User: The target is an SCP2 domain-containing protein from land plants: MASTSTLKSAALLDQMKLHLASDAGKELSKKINFVYQFNISPKKIGIEEEIFTVDLKKGEVIKGACEGKPDATFSFKDEDFVKVATGKMNPQMAFMRGAMKIKGSLSAAQKFTPDIFPKPSKM

The starting antibody Fv, numbered sequentially along each chain, is: VH: QVQLVQSGAEVKKPGASVKVSCKASGYTFTTYLMHWVRQAPGQGLEWMGYIRPQRGRTKYNEKFRGKATMTSDTSASTAYMELSSLRSDDTAVYYCARALPQSRAFDYWGQGTTVTVSS VL: DIVMTQSPSTLSASVGDRVTITCKASQDIEDDLAWYQQKPGKAPKLLISDATTLQSGVPSRFSGSGSGTEFTLTISSLQPDDFATYFCQQNESTPWTFGQGTKLEIK

All structures and outcomes here are computed predictions, not measurements.

True or false: heavy-chain Pro101Val makes the antibody a weaker binder.

Model: True, it is predicted to become weaker. Pro101, in CDR-H3, rests against target Ile51 and hydrogen-bonds through its backbone to target Gln37. The valine variant cannot be placed reliably, though its branching next to the backbone may suit this loop poorly. The starting design remains the parent, meaning the best so far.

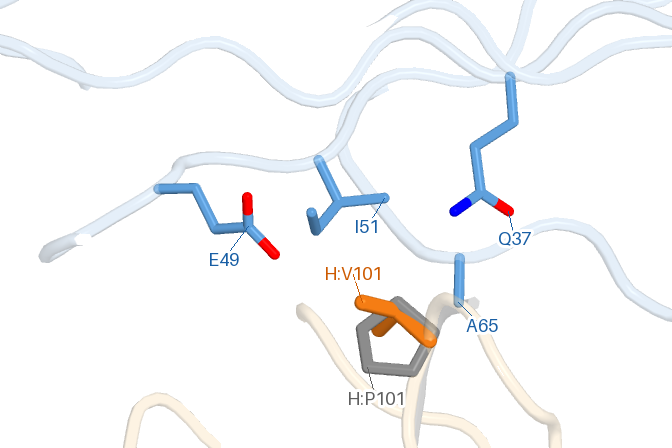
Heavy-chain Pro101Val, with the old side chain gray, the new one orange, and target Gln37, Glu49, Ile51 and Ala65 blue. Throughout, dashed lines are the polar contacts of just the one model drawn; only those that persist from model to model count as bonds in the text.

User: Does heavy-chain Pro101Ala strengthen or weaken the complex?

Model: It does neither in the prediction. Alanine keeps both the backbone bond to target Gln37 and the contact with Ile51, suggesting that proline's ring is dispensable. The parent stays.

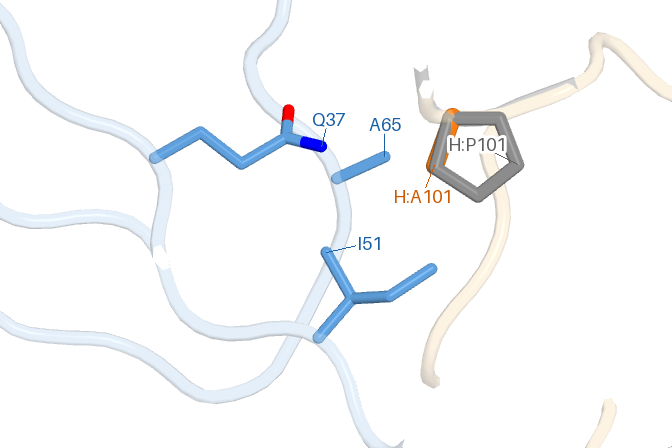
Heavy-chain Pro101Ala beside target Gln37, Ile51 and Ala65.

User: Would heavy-chain Leu33Phe bind better or worse than the parent?

Model: Worse, as modelled. Leu33, in CDR-H1, lies against target Glu67. An aromatic ring may not fit the space leucine fills, but the variant's binding geometry is uncertain. Leucine is kept.

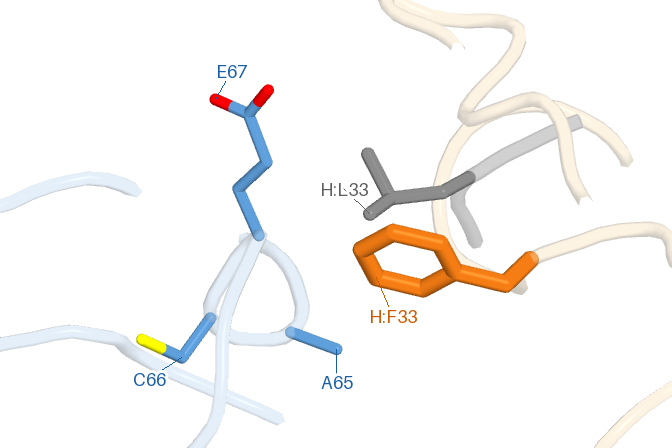
Heavy-chain Leu33Phe near target Ala65, Cys66 and Glu67.

User: Is the heavy-chain Gln102Arg variant a tighter or looser binder than the parent?

Model: Much tighter, by prediction. In CDR-H3, glutamine touches target Asn39 and hydrogen-bonds to Glu49. Arginine instead forms a salt bridge with that loop glutamate, and pairing opposite charges probably explains the gain. This variant becomes the parent.

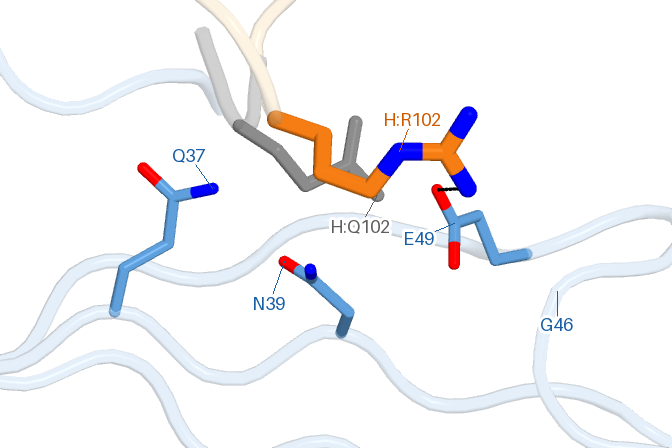
Heavy-chain Gln102Arg with target Gln37, Asn39 and Glu49.

User: Consider heavy-chain Arg52Leu. Does it raise, lower or preserve binding?

Model: It lowers predicted binding sharply. Arg52, in CDR-H2, lies against target Ile62 and Glu67, forms a salt bridge with the latter, and hydrogen-bonds to the target's Ala65 backbone. Leucine's side chain can supply neither polar interaction, which may be why no dependable complex emerges. Arginine stays.

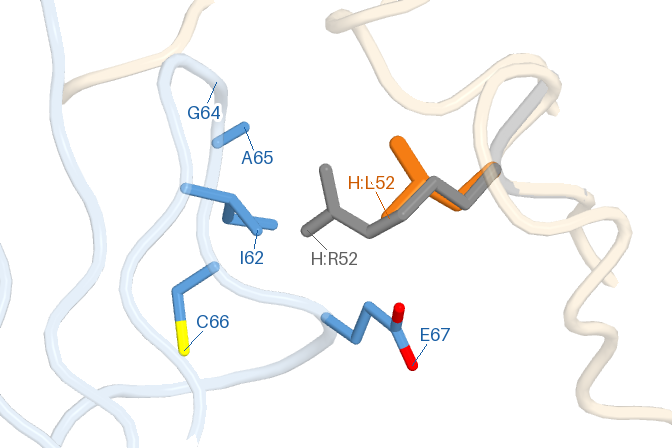
Heavy-chain Arg52Leu overlaid on the parent's pose, with target Ile62, Ala65 and Glu67.

User: Would you expect heavy-chain Leu33Met to loosen the antibody's hold?

Model: Yes, the modelled hold loosens greatly, so the parent stands. Leucine contacts target Glu67, whereas the methionine variant has no trustworthy placement. Both are hydrophobic, so leucine's compact, branched shape seems to matter.

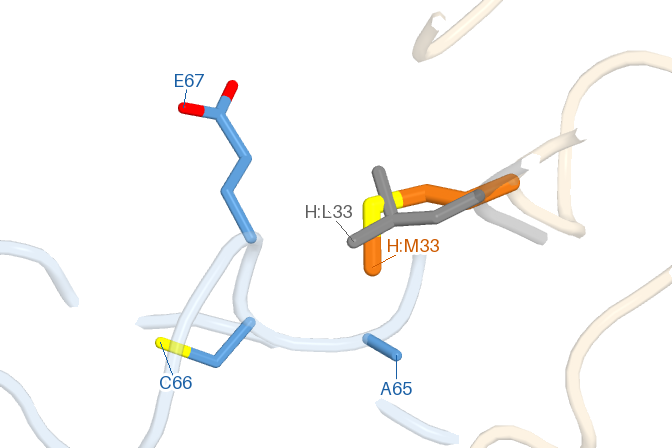
Heavy-chain Leu33Met near target Ala65, Cys66 and Glu67.

User: True or false: light-chain Trp96Tyr makes the antibody a weaker binder.

Model: False, it is predicted to become stronger. Either ring at this CDR-L3 position only grazes target Gly68. Elsewhere, heavy-chain Thr31 gains contact with target Gly64, while heavy-chain Tyr50 loses its hydrogen bond to the target's Glu67 backbone. The smaller ring may let the antibody settle differently, but the contacts do not clearly explain the gain. Tyrosine is carried forward.

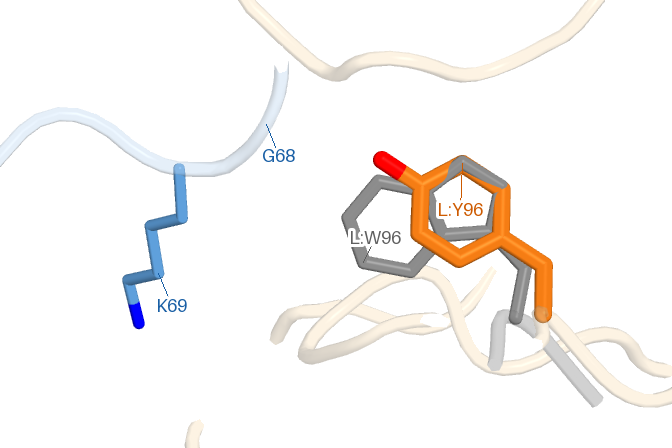
Light-chain Trp96Tyr beside target Gly68 and Lys69.

User: Does heavy-chain Arg55Lys strengthen or weaken the complex?

Model: Neither; computed binding barely shifts. Arg55, in CDR-H2, forms a salt bridge with target Glu60 but also sits near the positive target Lys17. Lysine merely brushes target Ile62, so losing an attraction and a repulsion together may even out. The parent keeps arginine.

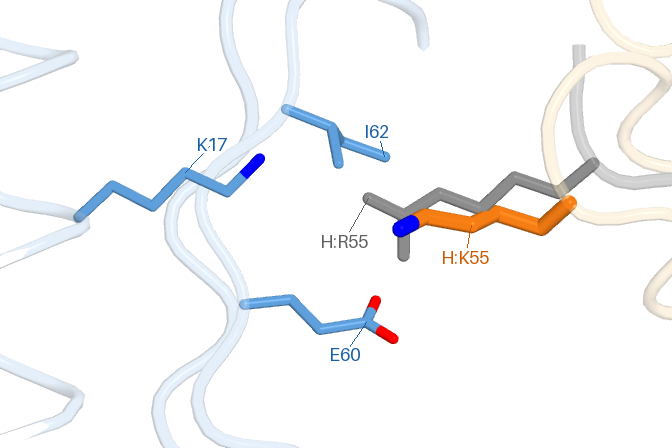
Heavy-chain Arg55Lys with target Lys17, Glu60 and Ile62.

User: Would heavy-chain Arg52His together with heavy-chain Gln54Tyr bind better or worse than the parent?

Model: Far worse, according to the prediction. Histidine still bonds to the target's Ala65 backbone and touches Glu67, but loses the salt bridge and the contact with target Ile62. Tyr54 now leans on that isoleucine, where glutamine only skimmed target Lys63, and heavy-chain Thr31 leaves target Gly64. The missing charge is a likely cause, consistent with Arg52Leu, although this step does not separate the substitutions. Neither is kept.

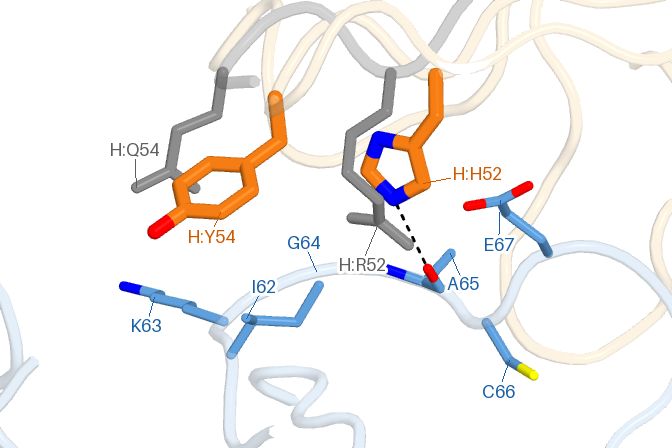
Heavy-chain Arg52His and Gln54Tyr with target Ile62, Lys63, Ala65 and Glu67.

User: Relative to the parent, is heavy-chain Pro101Met tighter or looser?

Model: Neither; predicted affinity is about the same. Methionine keeps proline's contacts with target Ile51 and Ala65 and adds Gly64, but gives up the backbone bond to target Gln37. The extra packing may offset that loss. Proline stays.

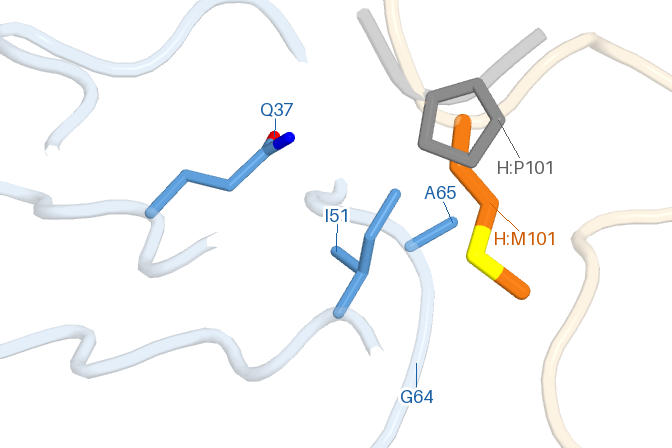
Heavy-chain Pro101Met beside target Gln37, Ile51, Gly64 and Ala65.

User: Consider heavy-chain Leu33Tyr. Does it raise, lower or preserve binding?

Model: It lowers computed binding steeply and is dropped. No reliable arrangement replaces leucine's packing against target Glu67. Alongside phenylalanine and methionine, this suggests a space closely matched to leucine.

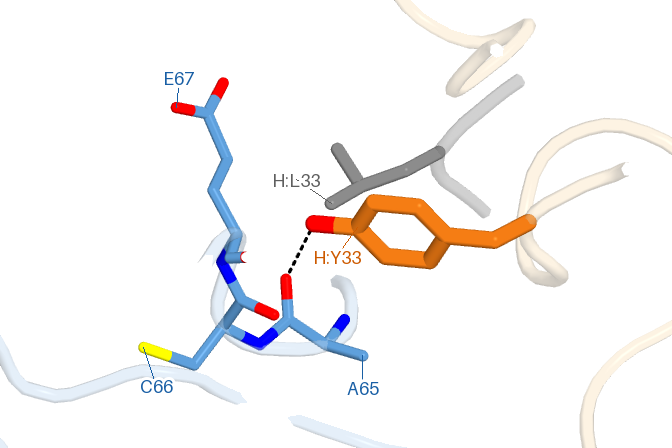
Heavy-chain Leu33Tyr near target Ala65, Cys66 and Glu67.

User: Would you expect heavy-chain Arg102Ile to loosen the hold?

Model: Yes, it is expected to loosen greatly. Short, nonpolar isoleucine cannot reproduce arginine's salt bridge with target Glu49, and the variant's placement is unresolved. With glutamine also trailing arginine, this position appears to favor a long, positive side chain. Arginine remains.

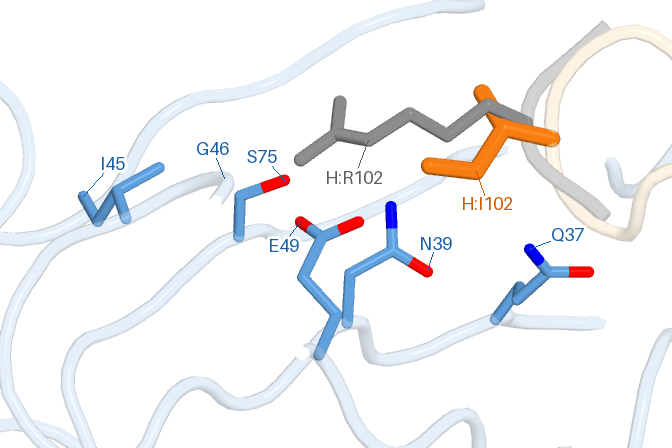
Heavy-chain Arg102Ile with target Asn39, Glu49 and Ser75.

User: True or false: light-chain Asn91Asp plus light-chain Tyr96Trp makes the antibody a weaker binder.

Model: True, much weaker in the prediction. Position 91 has no consistent target contact either way, and tryptophan grazes target Glu67 as well as the Gly68 that tyrosine brushed. Heavy-chain Tyr50 gains a hydrogen bond to target Glu67, but heavy-chain Thr31 loses target Gly64 and its backbone bond with Ala65, and heavy-chain Pro101 also leaves that alanine. Restoring tryptophan undoes an earlier gain and probably contributes, while the aspartate's share is not isolated. The parent is unchanged.

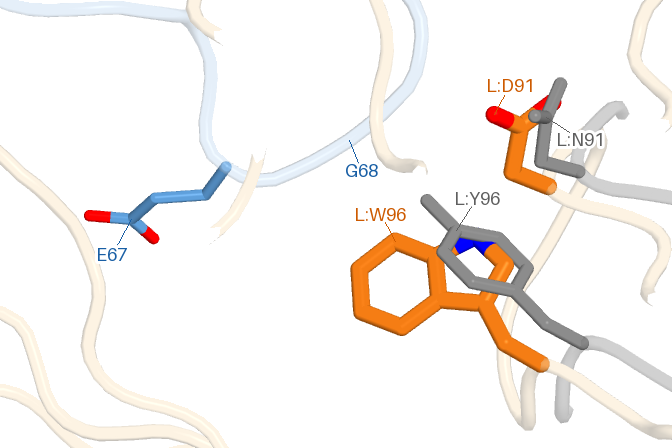
Light-chain Asn91Asp and Tyr96Trp with target Glu67 and Gly68.

User: Do heavy-chain Asp107Ala and light-chain Asp31Ser together strengthen or weaken the complex?

Model: They strengthen it, as modelled. Heavy-chain position 107 has no lasting target contact before or after, and light-chain Ser31 gives up aspartate's salt bridge to target Lys103 without replacing it. Heavy-chain Thr28, however, gains backbone and side-chain hydrogen bonds to target Glu48. Heavy-chain Thr31 shifts from target Lys63 and Gly64 to Ile51, which heavy-chain Pro101 releases. This resettling may outweigh the lost bridge, but neither substitution can be credited alone. Both enter the parent.

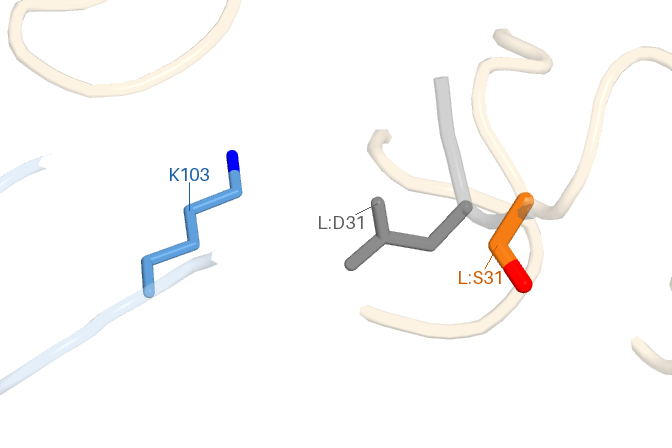
Light-chain Asp31Ser near target Lys103.

User: Would light-chain Asp50Tyr bind better or worse than the parent?

Model: Far worse, by prediction. Asp50, in CDR-L2, forms a salt bridge with target Lys103, whereas tyrosine offers that lysine a hydrogen bond and packing. Heavy-chain Thr28 loses its bonds to target Glu48, and heavy-chain Thr31 moves from target Ile51 back to Lys63. Added packing by heavy-chain Pro101 and Arg102, on target Ile51 and Glu49 respectively, apparently cannot compensate. With light-chain Asp31 already gone, the lysine may need this remaining acidic partner. Aspartate stays.

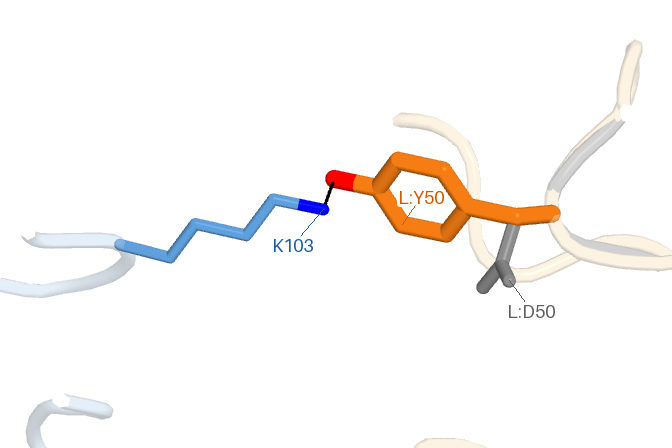
Light-chain Asp50Tyr beside target Lys103, with the parent overlaid on the variant's pose.

User: Which design ranks best overall?

Model: The one carrying heavy-chain Gln102Arg and Asp107Ala with light-chain Asp31Ser and Trp96Tyr. Its interface is confidently modelled, and it is predicted to bind far better than the start: VH: QVQLVQSGAEVKKPGASVKVSCKASGYTFTTYLMHWVRQAPGQGLEWMGYIRPQRGRTKYNEKFRGKATMTSDTSASTAYMELSSLRSDDTAVYYCARALPRSRAFAYWGQGTTVTVSS VL: DIVMTQSPSTLSASVGDRVTITCKASQDIESDLAWYQQKPGKAPKLLISDATTLQSGVPSRFSGSGSGTEFTLTISSLQPDDFATYFCQQNESTPYTFGQGTKLEIK

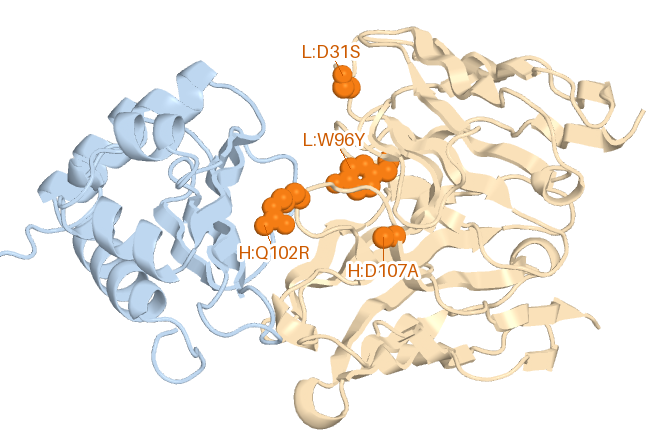
The final complex, with the target pale blue, the antibody pale orange, and side chains that differ from the start as orange spheres.

User: What does this target want from a binder?

Model: The predictions favor complementary charges. On the heavy chain, that means Arg102 facing target Glu49 and Arg52 facing target Glu67. On the light chain, it means acidic Asp50 facing target Lys103. Heavy-chain Arg57 also pairs with target Glu60 and Glu67, and light-chain Glu30 and Asp32 with target Lys69, though no step tests these.

They also favor leucine at heavy-chain 33, tyrosine over tryptophan at light-chain 96, and heavy-chain Ala107 combined with light-chain Ser31. Heavy-chain 101 accepts proline, alanine or methionine.

They argue against valine at heavy-chain 101, against phenylalanine, tyrosine or methionine at heavy-chain 33, and against trading the salt bridges of heavy-chain 52 and 102 or light-chain 50 for neutral contacts.